Researcher: The binder covers a surface of strands and loops, bearing lysines and tryptophans, on a DUF3601 domain-containing protein from Enterobacteriaceae.

The target sequence is: MDTRQLKQAYAHLVAGKYYKVAKTFVDYDGATRFEGEVWKFVGSSFLAYESGLSLFFKIKGKVVQVRLQAIPEEQSHITEHLDQYFVEHNPWWQFW

The starting design, a 77-residue helical minibinder, is: MPSREELMAILESMYANDPAFRRDVVRQARAANGQPPLKEGEPEGGVTEADVRALLEEMIDFYLDDMEEAQRRQQQQ

Computed backbone of the complex, before any changes:
């Protein structure tokens, strides 16, 4: 996947930085995302017609699309509070 | 340039000797298993040695990926 076309920053998320999942949530595709995991942010895209926010993270060596629909019936409780769900994490090599 | 074996030795030493690092590794491994988060003051547990090693391998993968990306950026300048 060519990630150069993604937005390199969204809210507090910056491509290349690491984030810990701070609250367990279920994404648009029904996948459970567990508190405590550490992911590398790759970028985002937003489809205004569908209110569809896609956050791309590197998870276990793969770029994974985490879809969140920004409407009250779906995931607006997450998209409106991203800083409560993804907290900046300093990798173990940050001072090397 | 450290090898994967040298990196694993470093991380295993940190796991054995740094309580904060060990606790963080266990938290991440539990999350990867879909287990409840450790409560404040709860002893580390609920993961196998294989779970811990798999997480240390993932941490090495992230490190090596970052180093390769940095090298690629340098070569494009």
């Amino acid at each position: 996947m060519d990630t150069r076309q993604l937005k390199q920053a969204y809210a507090h998320l910056v491509a290349g930085k690491y984030y810990k999942v701070a609250k367990t949530f279920v994404d648009y595709d029904g996948a459970t995302r567990f508190e405590g995991e550490v992911w590398k942010f790759v970028g985002s895209s937003f489809l205004a017609y569908e209110s569809g926010l896609s956050l791309f993270f590197k998870i276990k060596g793969k770029v994974v699309q985490v879809r969140l629909q920004a409407i009250p019936e779906e995931q607006s409780h997450i998209t409106e509070h991203l800083d409560q769900y993804f907290v900046e994490h300093n990798p173990w090599w940050q001072f090397w | 340039m450290p090898s994967r074996e040298e990196l694993m030795a470093i991380l295993e030493s940190m796991y054995a000797n740094d309580p904060a690092f060990r606790r963080d590794v266990v938290r991440q491994a539990r999350a990867a298993n879909g287990q409840p988060p450790l409560k404040e003051g709860e002893p580390e547990g609920g993961v196998t040695e294989a779970d811990v090693r798999a997480l240390l391998e993932e941490m090495i993968d992230f490190y090596l990926d970052d180093m390769e990306e940095a090298q690629r950026r340098q070569q494009q300048q």

Modeller: All the structures and binding outcomes here are computational estimates, and none has been measured.

Researcher: What does L11P do in the binder's first helix?

Modeller: Predicted binding is improved. Proline lies against target W92, as leucine does. Binder M14 now reaches W92 and binder M59 reaches target W93, while binder Y63 leaves W92, so the benefit may come from rearranged packing nearby. This mutant becomes the running best.

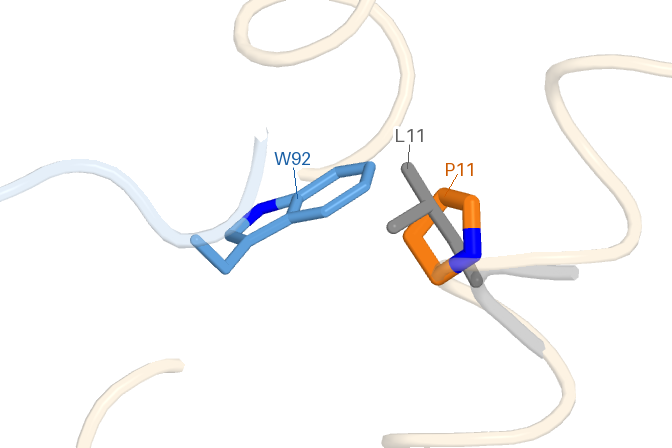
L11P, with the old side chain in gray, the new one in orange and target W92 in blue. The close-ups each come from a single predicted structure, whose polar contacts are dashed; the text counts only contacts that most of the models share.

Researcher: And L55I, in the third helix?

Modeller: The modelled interaction gets stronger, and I55 is carried forward. Neither side chain keeps a hold on the target, so the contacts don't explain the gain.

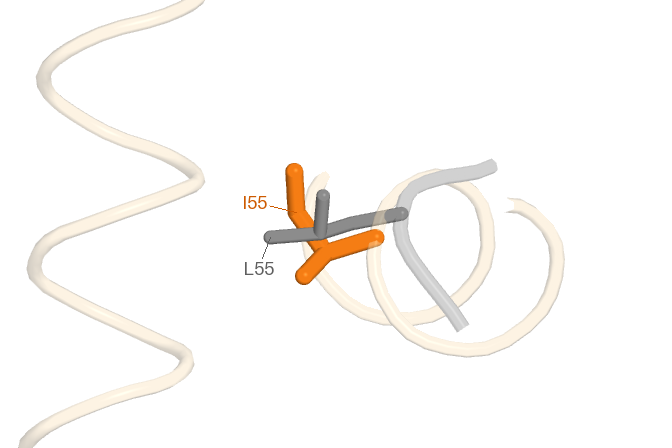
L55I, with no target residue near enough to show.

Researcher: What about M14R, in the first helix?

Modeller: It is predicted to bind worse, so M14 stays. Both side chains touch target W92, but arginine may bring an unwelcome charge into nonpolar packing.

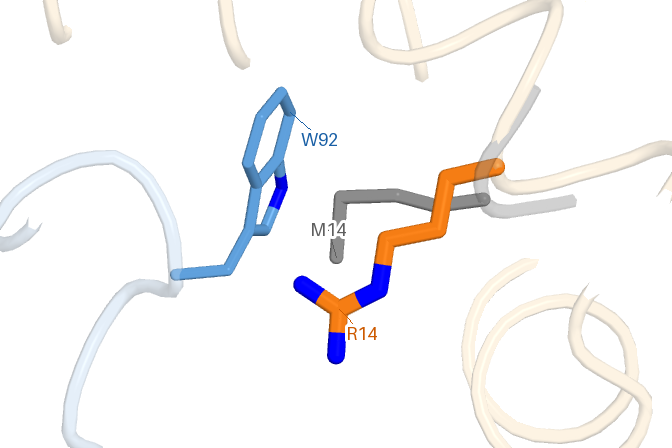
M14R beside target W92.

Researcher: How does P11L+R72Q fare?

Modeller: Predicted binding is reduced. Leucine still meets target W92, but binder I10 and M14 lose it, despite gains elsewhere. Position 72, in the third helix, has no lasting target contact either way. Losing proline is the likelier cause, though the pair doesn't isolate it.

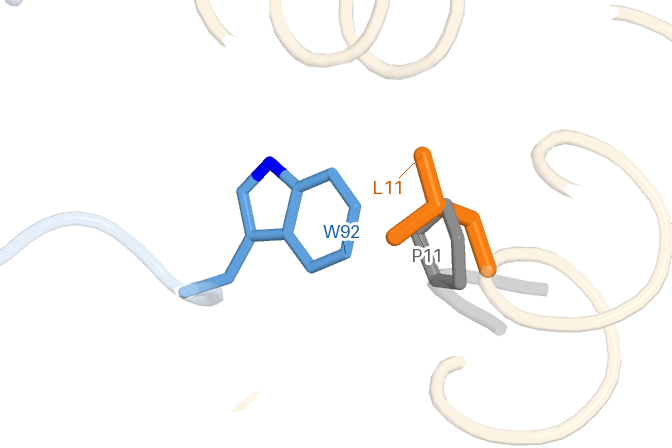
P11L beside target W92.

Researcher: What happens with F21Y, in the second helix?

Modeller: Predicted binding is essentially unchanged. Tyrosine keeps the aromatic contact with target W92, while binder M59 loses its own. The added hydroxyl offers no evident benefit.

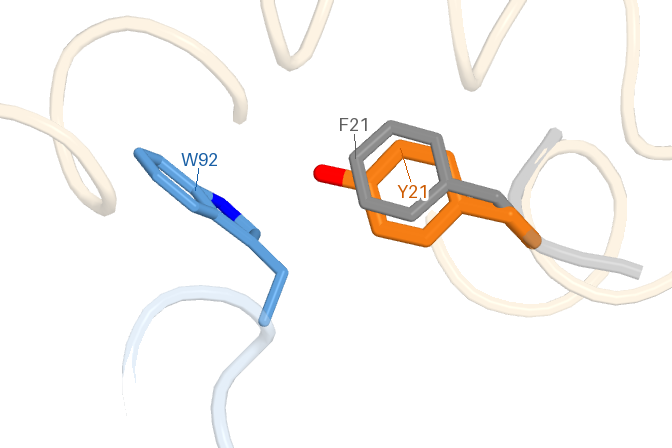
F21Y next to target W92.

Researcher: And a larger ring, F21W?

Modeller: The modelled interaction stays about the same. Tryptophan also rests on target W92, suggesting room for various aromatic rings. The running best keeps F21.

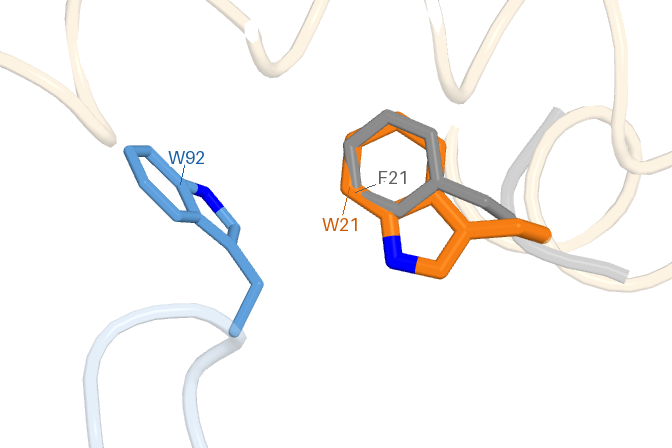
F21W next to target W92.

Researcher: What does D65Q do in the third helix?

Modeller: This mutant is expected to be a weaker binder. Aspartate forms salt bridges with target K40 and K58, whereas neutral glutamine makes only a hydrogen bond to K58. The lost charge pairing probably accounts for it.

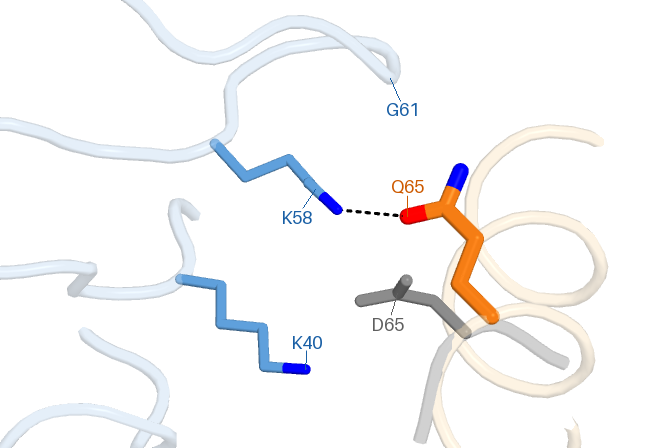
D65Q with target K40, K58 and G61.

Researcher: And P11L+D65E?

Modeller: The modelled interaction gets weaker. Glutamate preserves both salt bridges, but binder I10, M14 and F21 come away from target W92. Either the leucine or the longer acid could be responsible, and neither is kept.

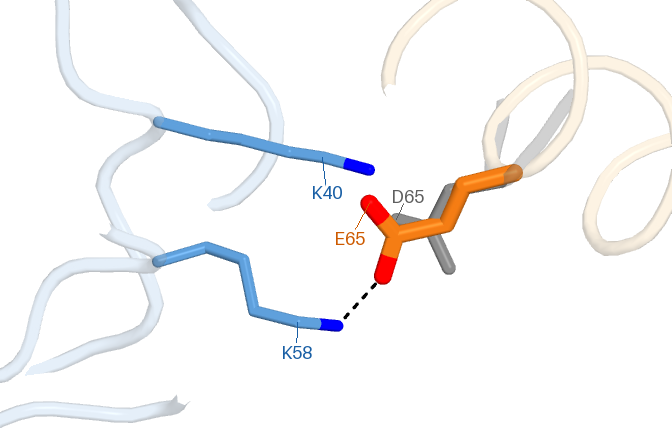
D65E with target K40 and K58.

Researcher: What about F62V, also in the third helix?

Modeller: Predicted binding is greatly reduced. Phenylalanine spans target Y18, K40, K58 and W93, while valine retains only Y18 and W93. A short, branched side chain seems to fit this site poorly.

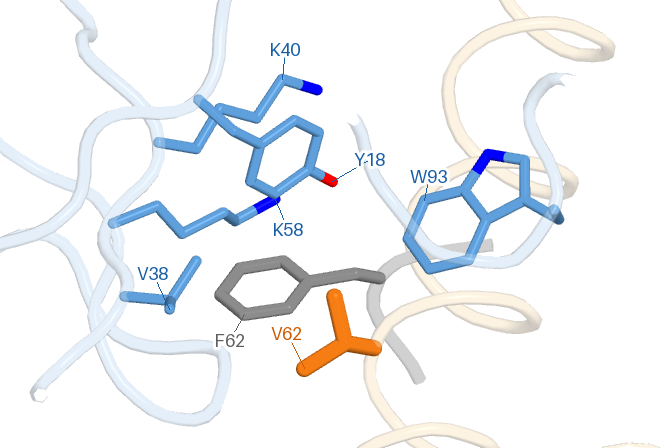
F62V among target Y18, V38, K40, K58 and W93.

Researcher: How does I10Y+F62L compare with the running best?

Modeller: It is predicted to bind far worse. In the first helix, tyrosine keeps isoleucine's contacts with target W92 and W96. Leucine at 62 loses both target lysines, and binder D65 loses its bridge to K40. The resemblance to valine points toward position 62, but tyrosine may contribute.

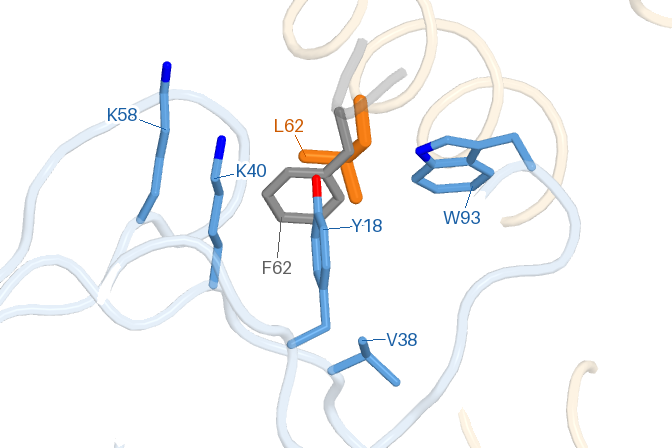
F62L among target Y18, V38, K40, K58 and W93.

Researcher: And Q28I+Y63L, in the second and third helices?

Modeller: The modelled interaction gets much weaker. Isoleucine still touches target V38, but leucine holds only target W93, where tyrosine also reaches W96. Binder D24 loses its salt bridge to target K20, and binder A31 and P37 part from target F34 and E35, respectively. The damage can't be assigned to either replacement alone.

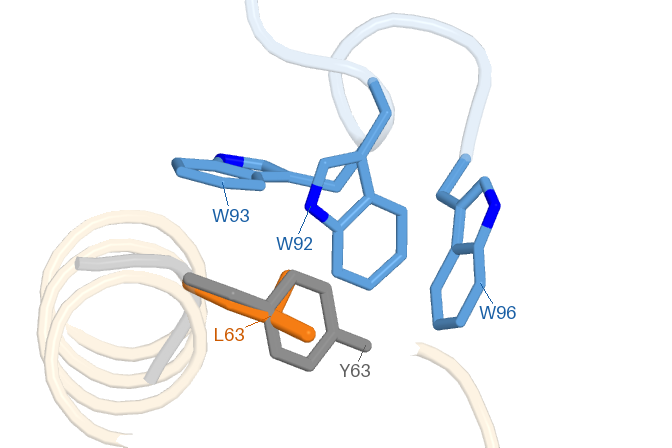
Y63L with target W92, W93 and W96.

Researcher: What does D66M do in the third helix?

Modeller: It is expected to be a far weaker binder. Aspartate hydrogen-bonds to target Y18 and W93 and pairs with target K40, a polar network that methionine is ill equipped to join. The mutant can't be placed reliably on the target, so its contacts are unknown.

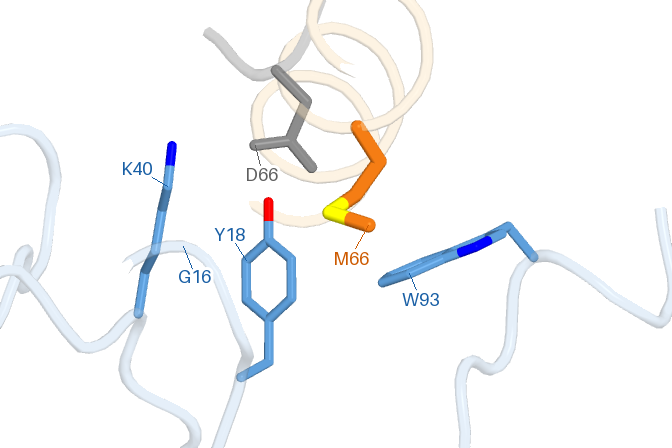
D66M with target G16, Y18, K40 and W93.

Researcher: And a small polar residue, D66S?

Modeller: Predicted binding is again sharply reduced, with no trustworthy bound arrangement. Serine can form hydrogen bonds, but presumably lacks the reach and charge this site needs. D66 stays.

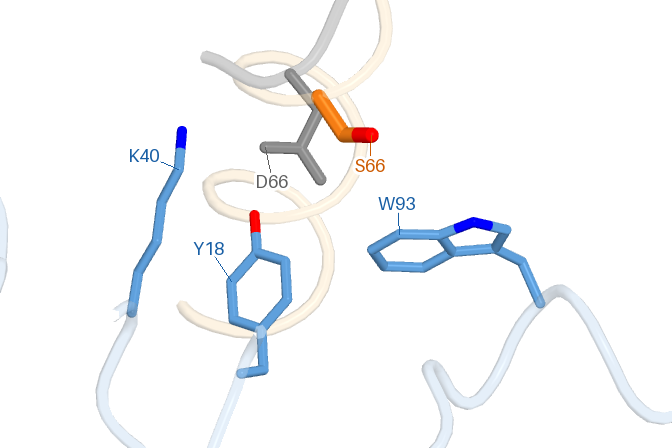
D66S with target Y18, K40 and W93.

Researcher: What about R27N+F62D?

Modeller: This mutant is predicted to bind better and becomes the running best. Aspartate keeps contact with target Y18 and W93 and adds a salt bridge to target K58, although binder D65 loses its bridge to K40. Position 27, in the second helix, only grazes target G36 before and after. The new charge pair is a plausible cause, but the replacements aren't separated.

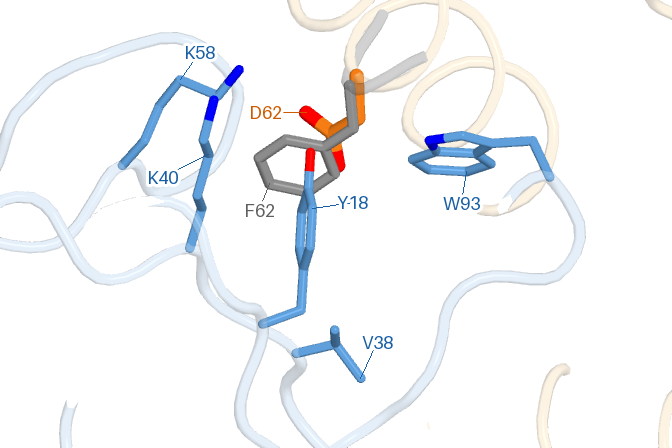
F62D among target Y18, V38, K40, K58 and W93.

Researcher: From there, what does D62I do?

Modeller: The modelled interaction gets far weaker. Isoleucine touches target Y18 and W93 but can't bridge to K58, and binder D66 loses its hydrogen bond to W93. A new bridge from binder E69 to target K58 apparently doesn't compensate.

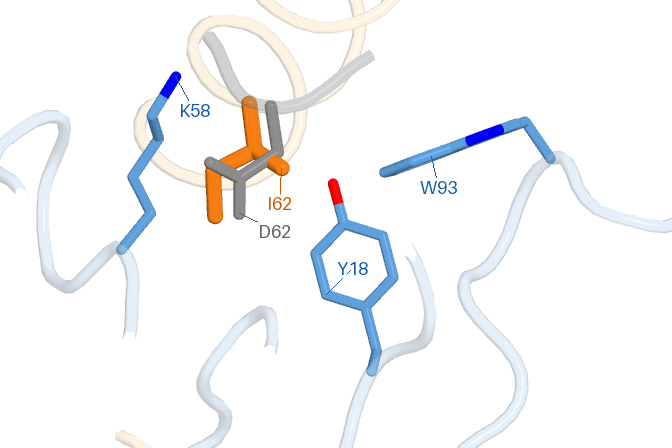
D62I with target Y18, K58 and W93.

Researcher: How does I10M+F21V fare?

Modeller: Predicted binding is reduced. Methionine keeps target W96 but loses W92, which valine still touches. Binder I60 shifts from W92 to W96, and the hydrogen bond from binder D66 to target W93 goes. Either replacement may unsettle the fit around these tryptophans.

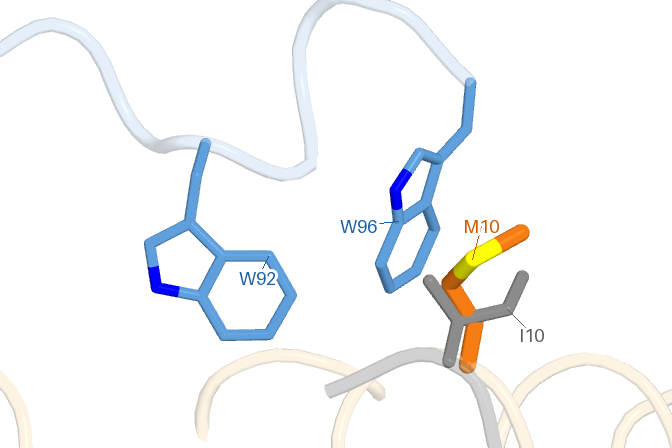
I10M with target W92 and W96.

Researcher: And P11L+D62M?

Modeller: Predicted binding is roughly unchanged, so the running best stands. Methionine keeps target Y18 and W93 without the K58 bridge, and binder I10, F21 and I60 leave target W92. A new backbone hydrogen bond between binder M59 and W92 may partly offset that. Charge at 62 thus seems dispensable, and flexible methionine may fit where branched side chains don't.

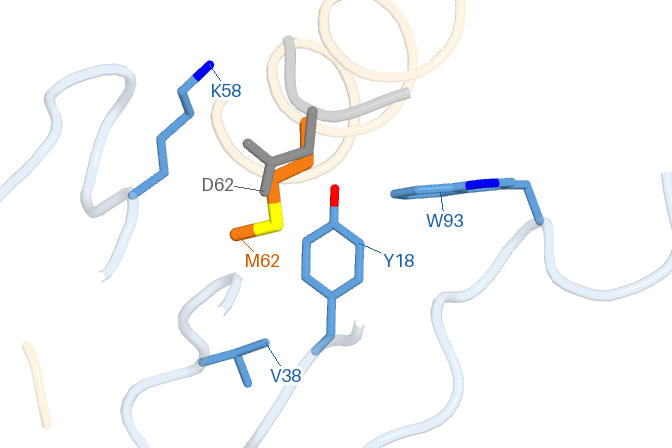
D62M with target Y18, V38, K58 and W93.

Researcher: What happens with Q28V?

Modeller: It is expected to be a much weaker binder. Glutamine lies on target V38, whereas valine meets target W92, and binder I10, P11 and M14 all lose that tryptophan. This suggests a shift in how the binder sits.

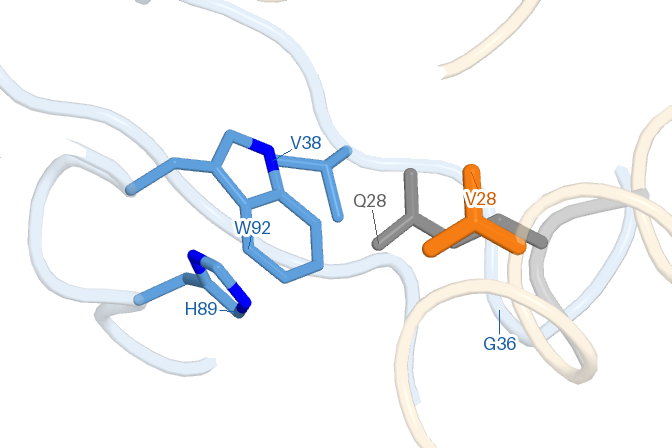
Q28V with target G36, V38, H89 and W92.

Researcher: And P11L+P37R?

Modeller: The modelled interaction is about as strong as before, and neither replacement is kept. In the binder's loop, arginine retains proline's contact with target E35 and adds a salt bridge to it. Binder I10, F21 and I60 again leave target W92, so gains and losses may cancel.

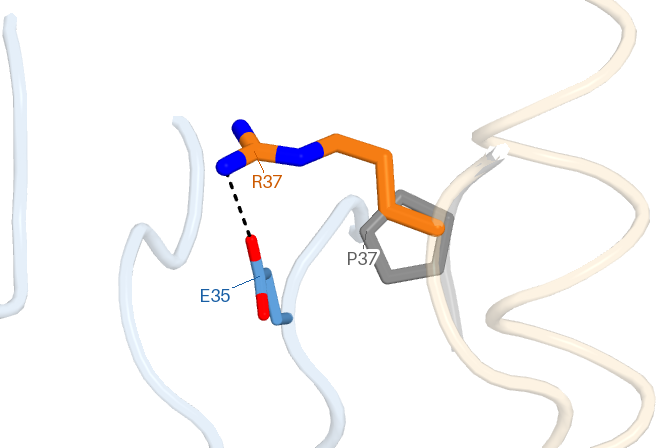
P37R beside target E35.

Researcher: Which design is best overall?

Modeller: The one carrying L11P+R27N+L55I+F62D. It is predicted to bind far better than the start, with a confidently modelled interface.

Its sequence is: MPSREELMAIPESMYANDPAFRRDVVNQARAANGQPPLKEGEPEGGVTEADVRAILEEMIDDYLDDMEEAQRRQQQQ

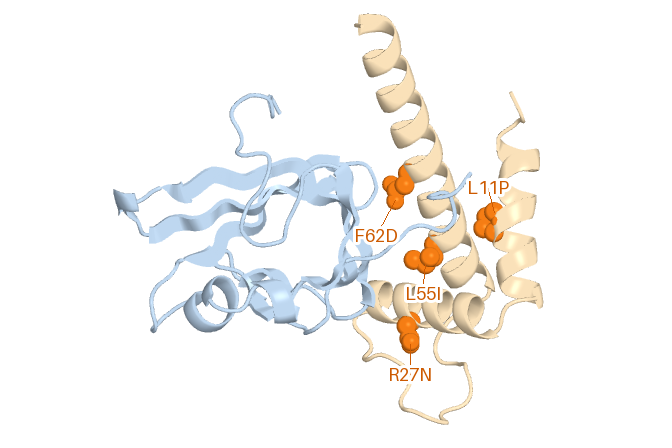
The whole final complex, with the target pale blue, the binder pale orange and the side chains that differ from the start as orange spheres.

Researcher: So what does this target want from a binder?

Modeller: The predictions favor acidic side chains facing its lysines. Binder D66 is the clearest case, linking target Y18, K40 and W93, while binder D62 and D65 pair with target K58. Position 62 also appears to accommodate phenylalanine or methionine.

They also favor nonpolar packing around target W92, W93 and W96, supplied by binder L7, I10, P11, M14, F21, M59, I60 and Y63. Position 21 accepts other aromatic rings. Proline beats leucine at 11 when compared alone, though some pairs containing leucine break even. Glutamine suits position 28, against target V38, and isoleucine is preferred at 55 for reasons the contacts don't reveal.

On the binder, the predictions argue against removing the acid at 65 or 66, placing arginine at 14, or using branched aliphatic side chains at 28 or 62.